# A nanobody on the surface of a RelE/ParE toxin

The surface we looked at brought together strands, loops and part of a helix, with aromatic side chains alongside polar and charged ones. It belonged to a RelE/ParE family toxin from a type II toxin-antitoxin system in Alphaproteobacteria, possibly just one domain of the protein.

The target sequence: MPEPELAFQVAFFATPNGNKPAWEFLKLLDKEDRSRVGFDLKRVQIGFPVGMPLCRPFGDGLYELRCSLPSKREARLLFFVFEDTLIIVSGFIKKTQKTPEQELQKARERKKEFLSNTSKE

The starting nanobody: DVQLVESGGGVVQPGGSLRLSCVASGYTFSDLSLGWYRQAPGKEREKVAHITTDSRAYYADSAKGRFTISRDESKNTVYLQMNSLRPEDTAAYYCRALNLGTTKFYWGQGTLVTVSS

The predicted pose of the binder on its target:
């Protein structure tokens, strides 16, 4: 059996309607920018927990992956960890120094929705 | 929707072995992260092991060295081989699937394992 190369899987959160907000964000990036996000995400898959500057914790189980893109923009992916899976719940281009509260609220709601399914039968 | 059916539970003496099976249907098996959980009477459900879509296995401390999780793509089945069983392993064992494409969970109805002299 080959040794695992990645410690964590990645899944992109899907809404009840089947939409994947963070995946759709990535599709809007050009190839070079998207490739950089993929590279940075793989670093987290190998080494989580990872601190600043790559990952910022928010203290409630949410984390922010921080990517400096070839296009000179700053991308952010919000995620949480379930078992050995990074659940990516949102993505956006940073416009200010602080993470938009709207994006944090969406991420918290998506995390809550995901976890509510772990207790159902 | 994914449907999970467990089998292989039973009564066994301490030190014995059992192999649990869980057959998954209703979705693409290769998209599923699969696991085994257990719940003893009066206790919370706890993870025993899980296996990733690319067959990497992870174990709770109580299971390491005694239990082996594996998956067989040709049979859409995840297994839990339980060796060196102890009375503390007595529980209902549940198969769990996480579909990575939809981020949804599915649970089986459980199979009972009793370890007693």
């Amino acid at each position: 059996m080959p040794e695992p190369e990645l410690a964590f899987q990645v899944a992109f959160f899907a809404t009840p309607n089947g939409n994947k907000p963070a995946w759709e964000f990535l599709k809007l990036l050009d190839k070079e920018d998207r490739s950089r996000v993929g590279f940075d995400l793989k670093r987290v898959q190998i080494g989580f927990p990872v601190g600043m500057p790559l990952c910022r914790p928010f203290g409630d189980g949410l984390y922010e992956l921080r990517c400096s893109l070839p296009s000179k923009r700053e991308a952010r992916l919000l995620f949480f960890v379930f078992e050995d899976t990074l659940i990516i719940v949102s993505g956006f281009i940073k416009k200010t120094q602080k993470t938009p509260e709207q994006e944090l609220q969406k991420a918290r709601e998506r995390k809550k929705e995901f976890l509510s399914n772990t207790s159902k039968e | 929707d994914v449907q999970l059916v467990e089998s292989g539970g039973g009564v066994v003496q301490p030190g014995g072995s059992l192999r649990l099976s869980c057959v998954a249907s209703g979705y693409t098996f290769s998209d599923l992260s699969l696991g085994w959980y257990r719940q003893a009477p009066g206790k919370e459900r706890e993870k025993v092991a899980h296996i990733t879509t690319d067959s990497r296995a992870y174990y709770a401390d109580s299971a390491k060295g005694r239990f082996t999780i594996s998956r067989d793509e040709s049979k859409n089945t995840v297994y839990l081989q339980m060796n060196s069983l102890r009375p503390e392993d007595t529980a209902a064992y549940y198969c769990r699937a996480l579909n990575l494409g939809t981020t949804k969970f599915y649970w089986g109805q459980g199979t009972l394992v009793t370890v007693s002299s």

None of these binders was made or tested; structures and binding effects alike were computed. Residues were numbered sequentially along each chain, without an antibody numbering scheme. Every mutation was in the binder, and each variant was built on and compared with the best design so far, the incumbent.

## CDR1, CDR2 and the target's Q9

We began with S33P and T52Y. Binder S33 had hydrogen-bonded to target Q9, and T52 had rested against that glutamine. As a pair, the mutations appeared to disfavor binding strongly in the prediction, so the starting design stayed. No reliable pose emerged. Proline may have strained the backbone, or tyrosine may have been too bulky.

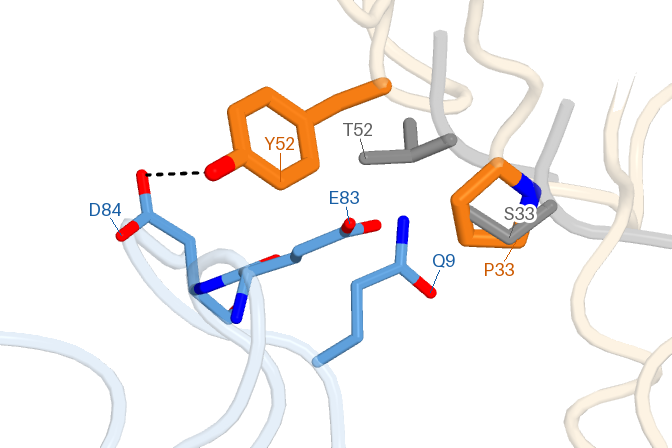
S33P and T52Y near target Q9, E83 and D84, with old side chains gray, new ones orange and target residues blue. Dashes in these pictures mark polar contacts in a single prediction; the text goes by what most predictions agree on, which may be fewer bonds.

Next came S33A and D54N. Again S33 started with its bond to target Q9, while D54 had no consistent partner. The predicted affinity class improved, and this variant became the incumbent. A33 made no lasting contact, N54 only grazed Q9, and binder R56 gained a salt bridge to target E5. The serine's bond was evidently dispensable. Removing a negative charge near an acidic stretch of the target may have helped, though the mutations were never separated.

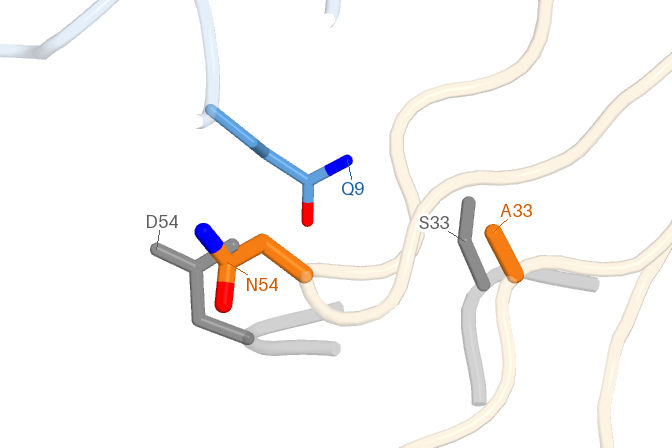
S33A and D54N beside target Q9.

## CDR2, CDR3 and the aromatic patch

Consider Y58E with F105K. Binder Y58 had leaned on target D84 and hydrogen-bonded to it; F105 had nestled among target F82, F114, N117 and T118. For this variant, predicted affinity declined, and we kept the incumbent. The pose changed: E58 had no stable partner, while K105 touched T118 and bonded to the backbone of N117. Plausibly, glutamate was repelled by D84, and lysine was a poor substitute for a ring among phenylalanines.

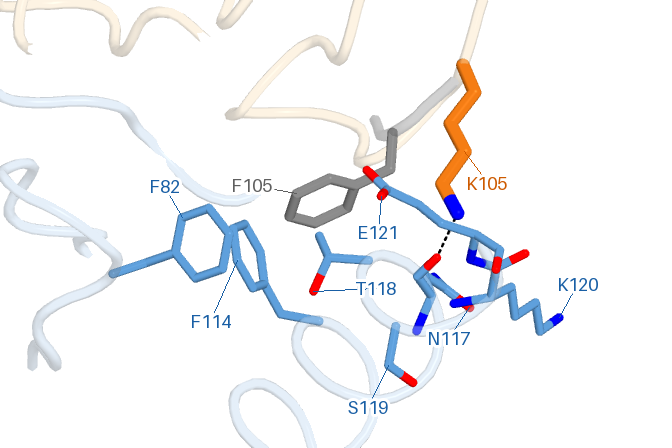
F105K with target F82, F114, N117 and T118.

Then we had R56L and L98Y. Binder R56 had lain against target E5 in a salt bridge, and L98 against target F82 and F114. This variant was predicted to bind much more loosely and was set aside. L56 lost touch with the target, and Y98 met F114 and I87 but not F82. The missing charge pair, an oversized ring, or both could have been responsible.

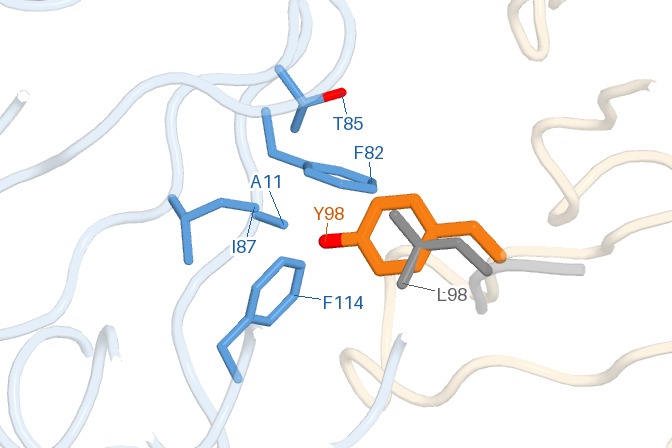
L98Y with target F82, I87 and F114.

With R96L and T103S, we stayed within CDR3. Binder R96 had formed a salt bridge with target E83. T103 had touched target F13 and F114 while hydrogen-bonding to the backbone of A14. Placed in the incumbent, the pair shifted predicted binding very unfavorably and was dropped. No pose could be trusted, so the explanation was chemical inference: leucine could not pair with glutamate, and serine lacked threonine's methyl group for nonpolar contact.

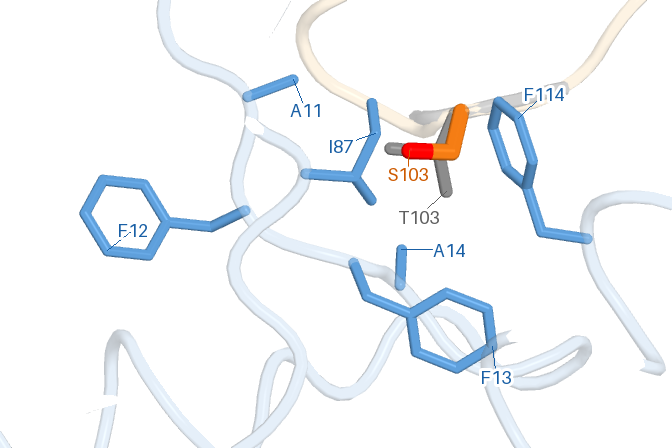
T103S near target F13, A14 and F114, with the variant laid onto the earlier design's pose.

What about L98G and G101Q? Binder L98 had contacted target F82 and F114, and the backbone of G101 had hydrogen-bonded to target K20. Together, the mutations appeared to disfavor binding in the model, and neither was kept. G98 made no lasting contact. Q101 retained the K20 bond, touched target A11 and bonded to the backbone of V10, while binder L100 moved from target Q9 and A11 to F82 and T85. Losing the leucine at 98 may have let the loop rearrange at a cost.

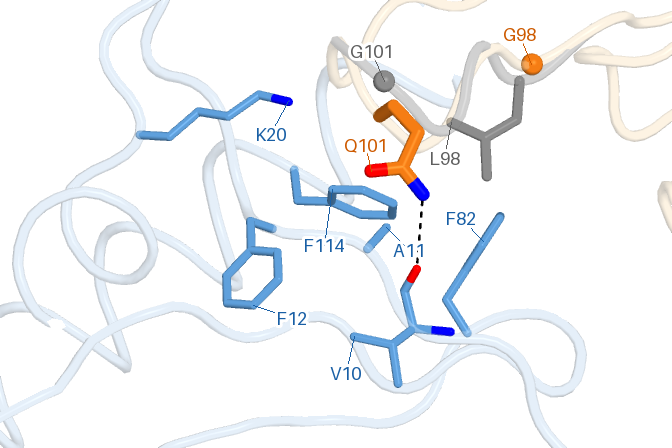
L98G and G101Q with target V10, A11, K20, F82 and F114.

T102F and T103I changed two neighbors. Binder T102 had only brushed target A14, whereas T103 had bonded to its backbone and touched F13 and F114. The predicted affinity class was severely compromised, and the incumbent stood. F102 found no regular partner, and I103 kept only F114. Binder L98 also lost F114, and binder K47 its salt bridge to target E83. Isoleucine's lack of a hydroxyl for the A14 bond was one likely contributor.

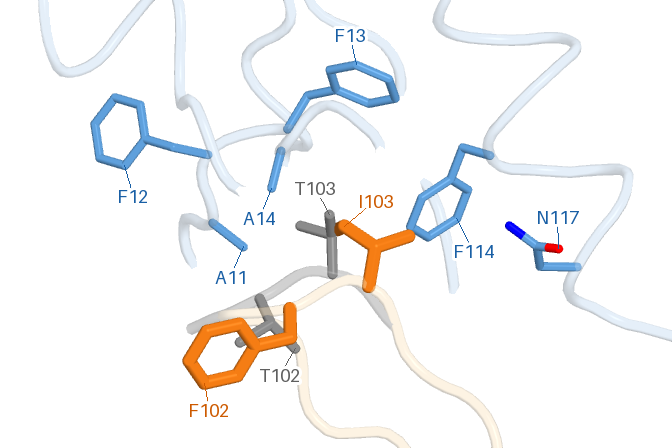
T102F and T103I with target F13, A14 and F114.

## The target's N-terminal strand and the D84 loop

Now take Y58F and L100Y. Binder Y58 had sat against target D84 with a hydrogen bond, and L100 had covered target Q9 and A11. For this variant, computed affinity declined sharply, and we discarded it. F58 barely reached target A7 and D84. Y100 kept Q9 and A11 and added T85, so a wider reach was no guarantee of a better prediction. The contacts did not fully explain the drop, though a ring may have fitted poorly at 100.

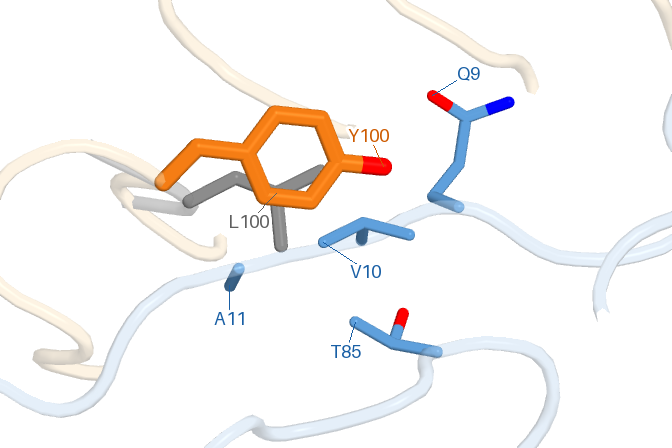
L100Y with target Q9, A11 and T85.

In R56F with T102R, the residues replaced were the arginine paired with target E5 and the threonine skimming target A14. This binder was expected to hold the target more loosely, so the incumbent remained. F56 just grazed target L6, and R102 still only skimmed A14. Binder Y58 and W107 gained bonds to the target backbone, but both the E5 salt bridge and that between binder K47 and target E83 disappeared. As with R56L, losing the charge at 56 may have mattered.

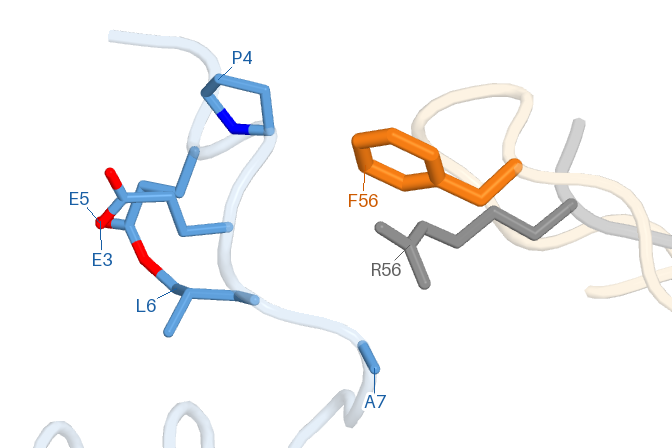
R56F beside target E5, L6 and A7.

We turned to T52L and Y58S. Binder T52 had touched target Q9, and Y58 had been pressed against and bonded to target D84. Placed in the incumbent, these mutations shifted predicted binding favorably, and both were carried forward. L52 spanned Q9 and D84, while S58 scarcely touched D84. Binder N54 and W107 gained bonds to the backbones of target L6 and T118, respectively, although the K47 salt bridge and the contact of L98 with target F82 were lost. Perhaps shrinking 58 made room for leucine to take over at D84.

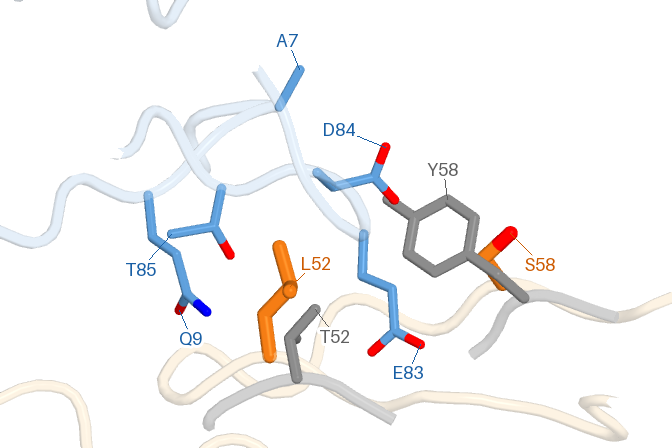
T52L and Y58S with target A7, Q9 and D84.

## CDR3 between the target's strand and helix

L98I and L100Q replaced the binder leucines lying on target F114 and on target Q9 and A11, respectively. In combination, they appeared to disfavor modelled binding heavily and were rejected. I98 only brushed target F82, Q100 made glancing contact with Q9, V10 and A11, and binder W107 lost its bond to target T118. Leucine's shape may have mattered at 98, and its nonpolar surface at 100.

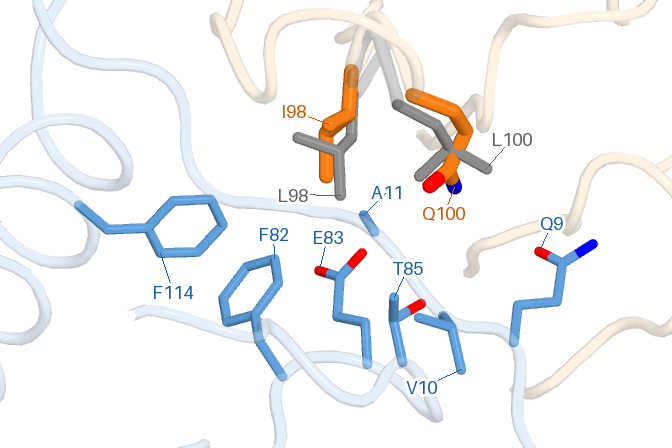
L98I and L100Q with target Q9, V10, A11, F82 and F114.

Then came L100A and T103D. Binder L100 had rested on target Q9 and A11; T103 had met target F13 and F114 and bonded to the A14 backbone. The predicted affinity class was badly compromised, leaving the incumbent in place. The model gave no dependable pose. Alanine may have left a gap, and aspartate would have brought a charge up against aromatic rings.

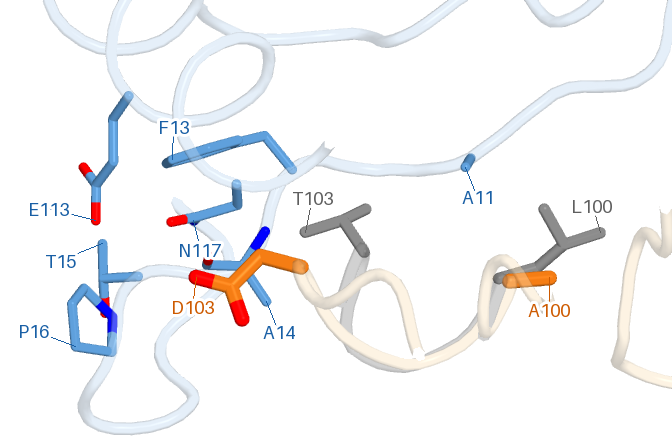
L100A and T103D near target A11, F13 and A14, with the variant laid onto the earlier design's pose.

T103L and F105S altered that same threonine, with its A14 bond and aromatic neighbors, and the phenylalanine seated among target F82, F114, N117 and T118. For this variant, predicted affinity fell steeply, and it went no further. L103 touched target F12, F13, I87 and F114 but lacked the A14 bond, while S105 retained only T118. The added nonpolar contact apparently could not make up for losing the hydroxyl and the ring.

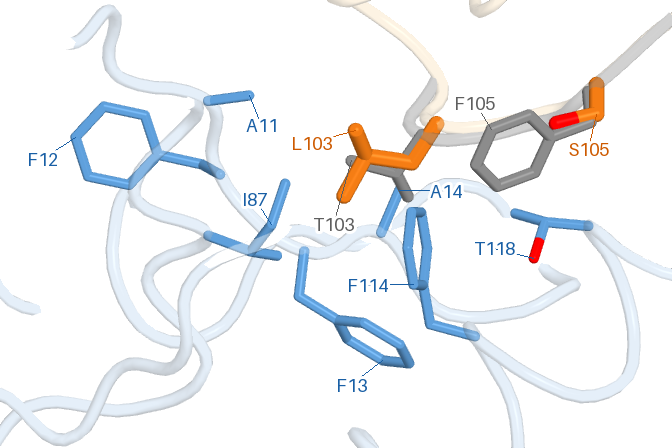
T103L and F105S with target F12, F13, A14, I87, F114 and T118.

## Around the rim of the interface

Now to T53I and G101D. Binder T53 had hydrogen-bonded to target Q9 through both backbone and side chain, and G101 to target K20 through its backbone. This variant was predicted to bind more tightly and became the incumbent. Both backbone bonds survived. I53 gave up the side-chain bond, and D101 added a salt bridge to K20. That charge pair, which Q101 could not have offered, was the likeliest reason, though isoleucine may have contributed.

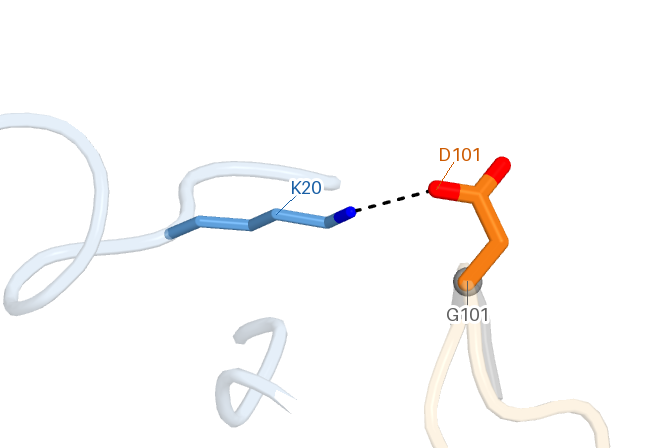
G101D beside target K20.

With A33D and S58A, we changed binder residues that only lightly touched target Q9 and D84, respectively. Introduced into the incumbent, they shifted predicted binding unfavorably and were not retained. D33 hydrogen-bonded to Q9, and A58 had no lasting contact. Meanwhile, binder L52 lost target D84, N54 lost target L6, and L100 lost Q9. The new bond may have come at the expense of the surrounding fit.

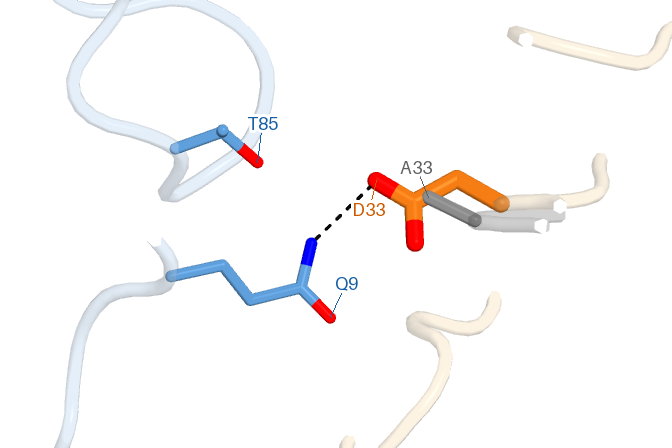
A33D with target Q9 and T85.

We also had N54A and F105L. Binder N54 had bonded to the backbone of target L6, and F105 had contacted target F82, F114, N117 and T118. Jointly, they appeared to disfavor binding in the prediction, and the incumbent held. A54 had no steady partner. L105 kept F82, F114 and T118 and added a backbone bond to target S119, but lost N117. Either the missing L6 bond or the smaller side chain at 105 could have explained the decline.

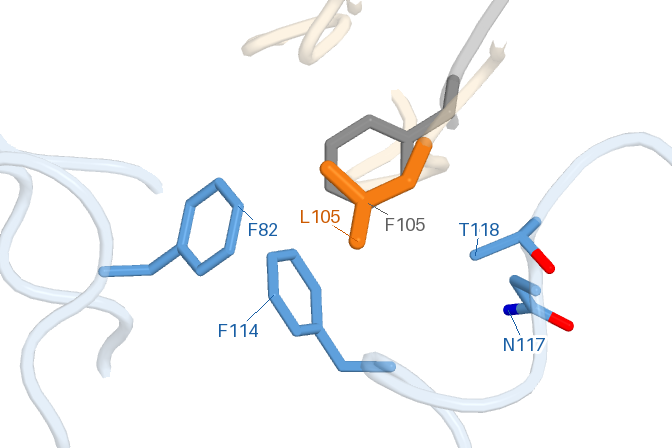
F105L with target F82, F114, N117 and T118.

## What this surface asked of a binder

The best design carried S33A, T52L, T53I, D54N, Y58S and G101D. Its predicted binding was far better than the start's, and its interface was modelled with confidence.

Its sequence: DVQLVESGGGVVQPGGSLRLSCVASGYTFSDLALGWYRQAPGKEREKVAHILINSRASYADSAKGRFTISRDESKNTVYLQMNSLRPEDTAAYYCRALNLDTTKFYWGQGTLVTVSS

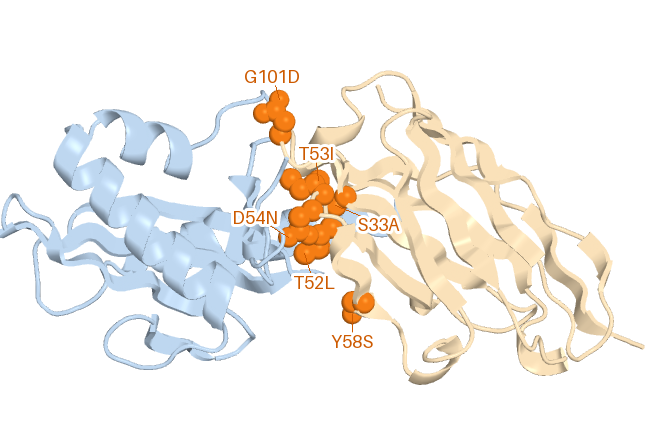
The whole final complex, with the target pale blue, the binder pale orange and side chains that differ from the start as orange spheres.

Because mutations came in pairs, the lessons for individual positions remained inferences. In CDR3, the predictions favored binder F105 and L98 against the target's aromatic patch around F114, and L100 over target Q9 and A11. They favored threonine at 103, offering both a hydroxyl for the target A14 backbone and a methyl for the nearby rings. Complementary charges flanked these contacts: binder R96 with target E83, and D101 with target K20.

Elsewhere, binder Y37 and H50 hydrogen-bonded to the target's acidic E83 and D84 loop. The predictions favored L52 across target Q9 and D84 with a small serine at 58, alanine at 33, and asparagine at 54 for the target L6 backbone. Position 53 held Q9 through its backbone and accepted isoleucine. Arginine was the preferred residue at 56, although it ended up against target A7 without its E5 salt bridge.

The predictions disfavored variants that replaced L98, L100, T103 or F105, removed the arginine at 56 or 96, or put proline or aspartate at 33, even when new contacts appeared.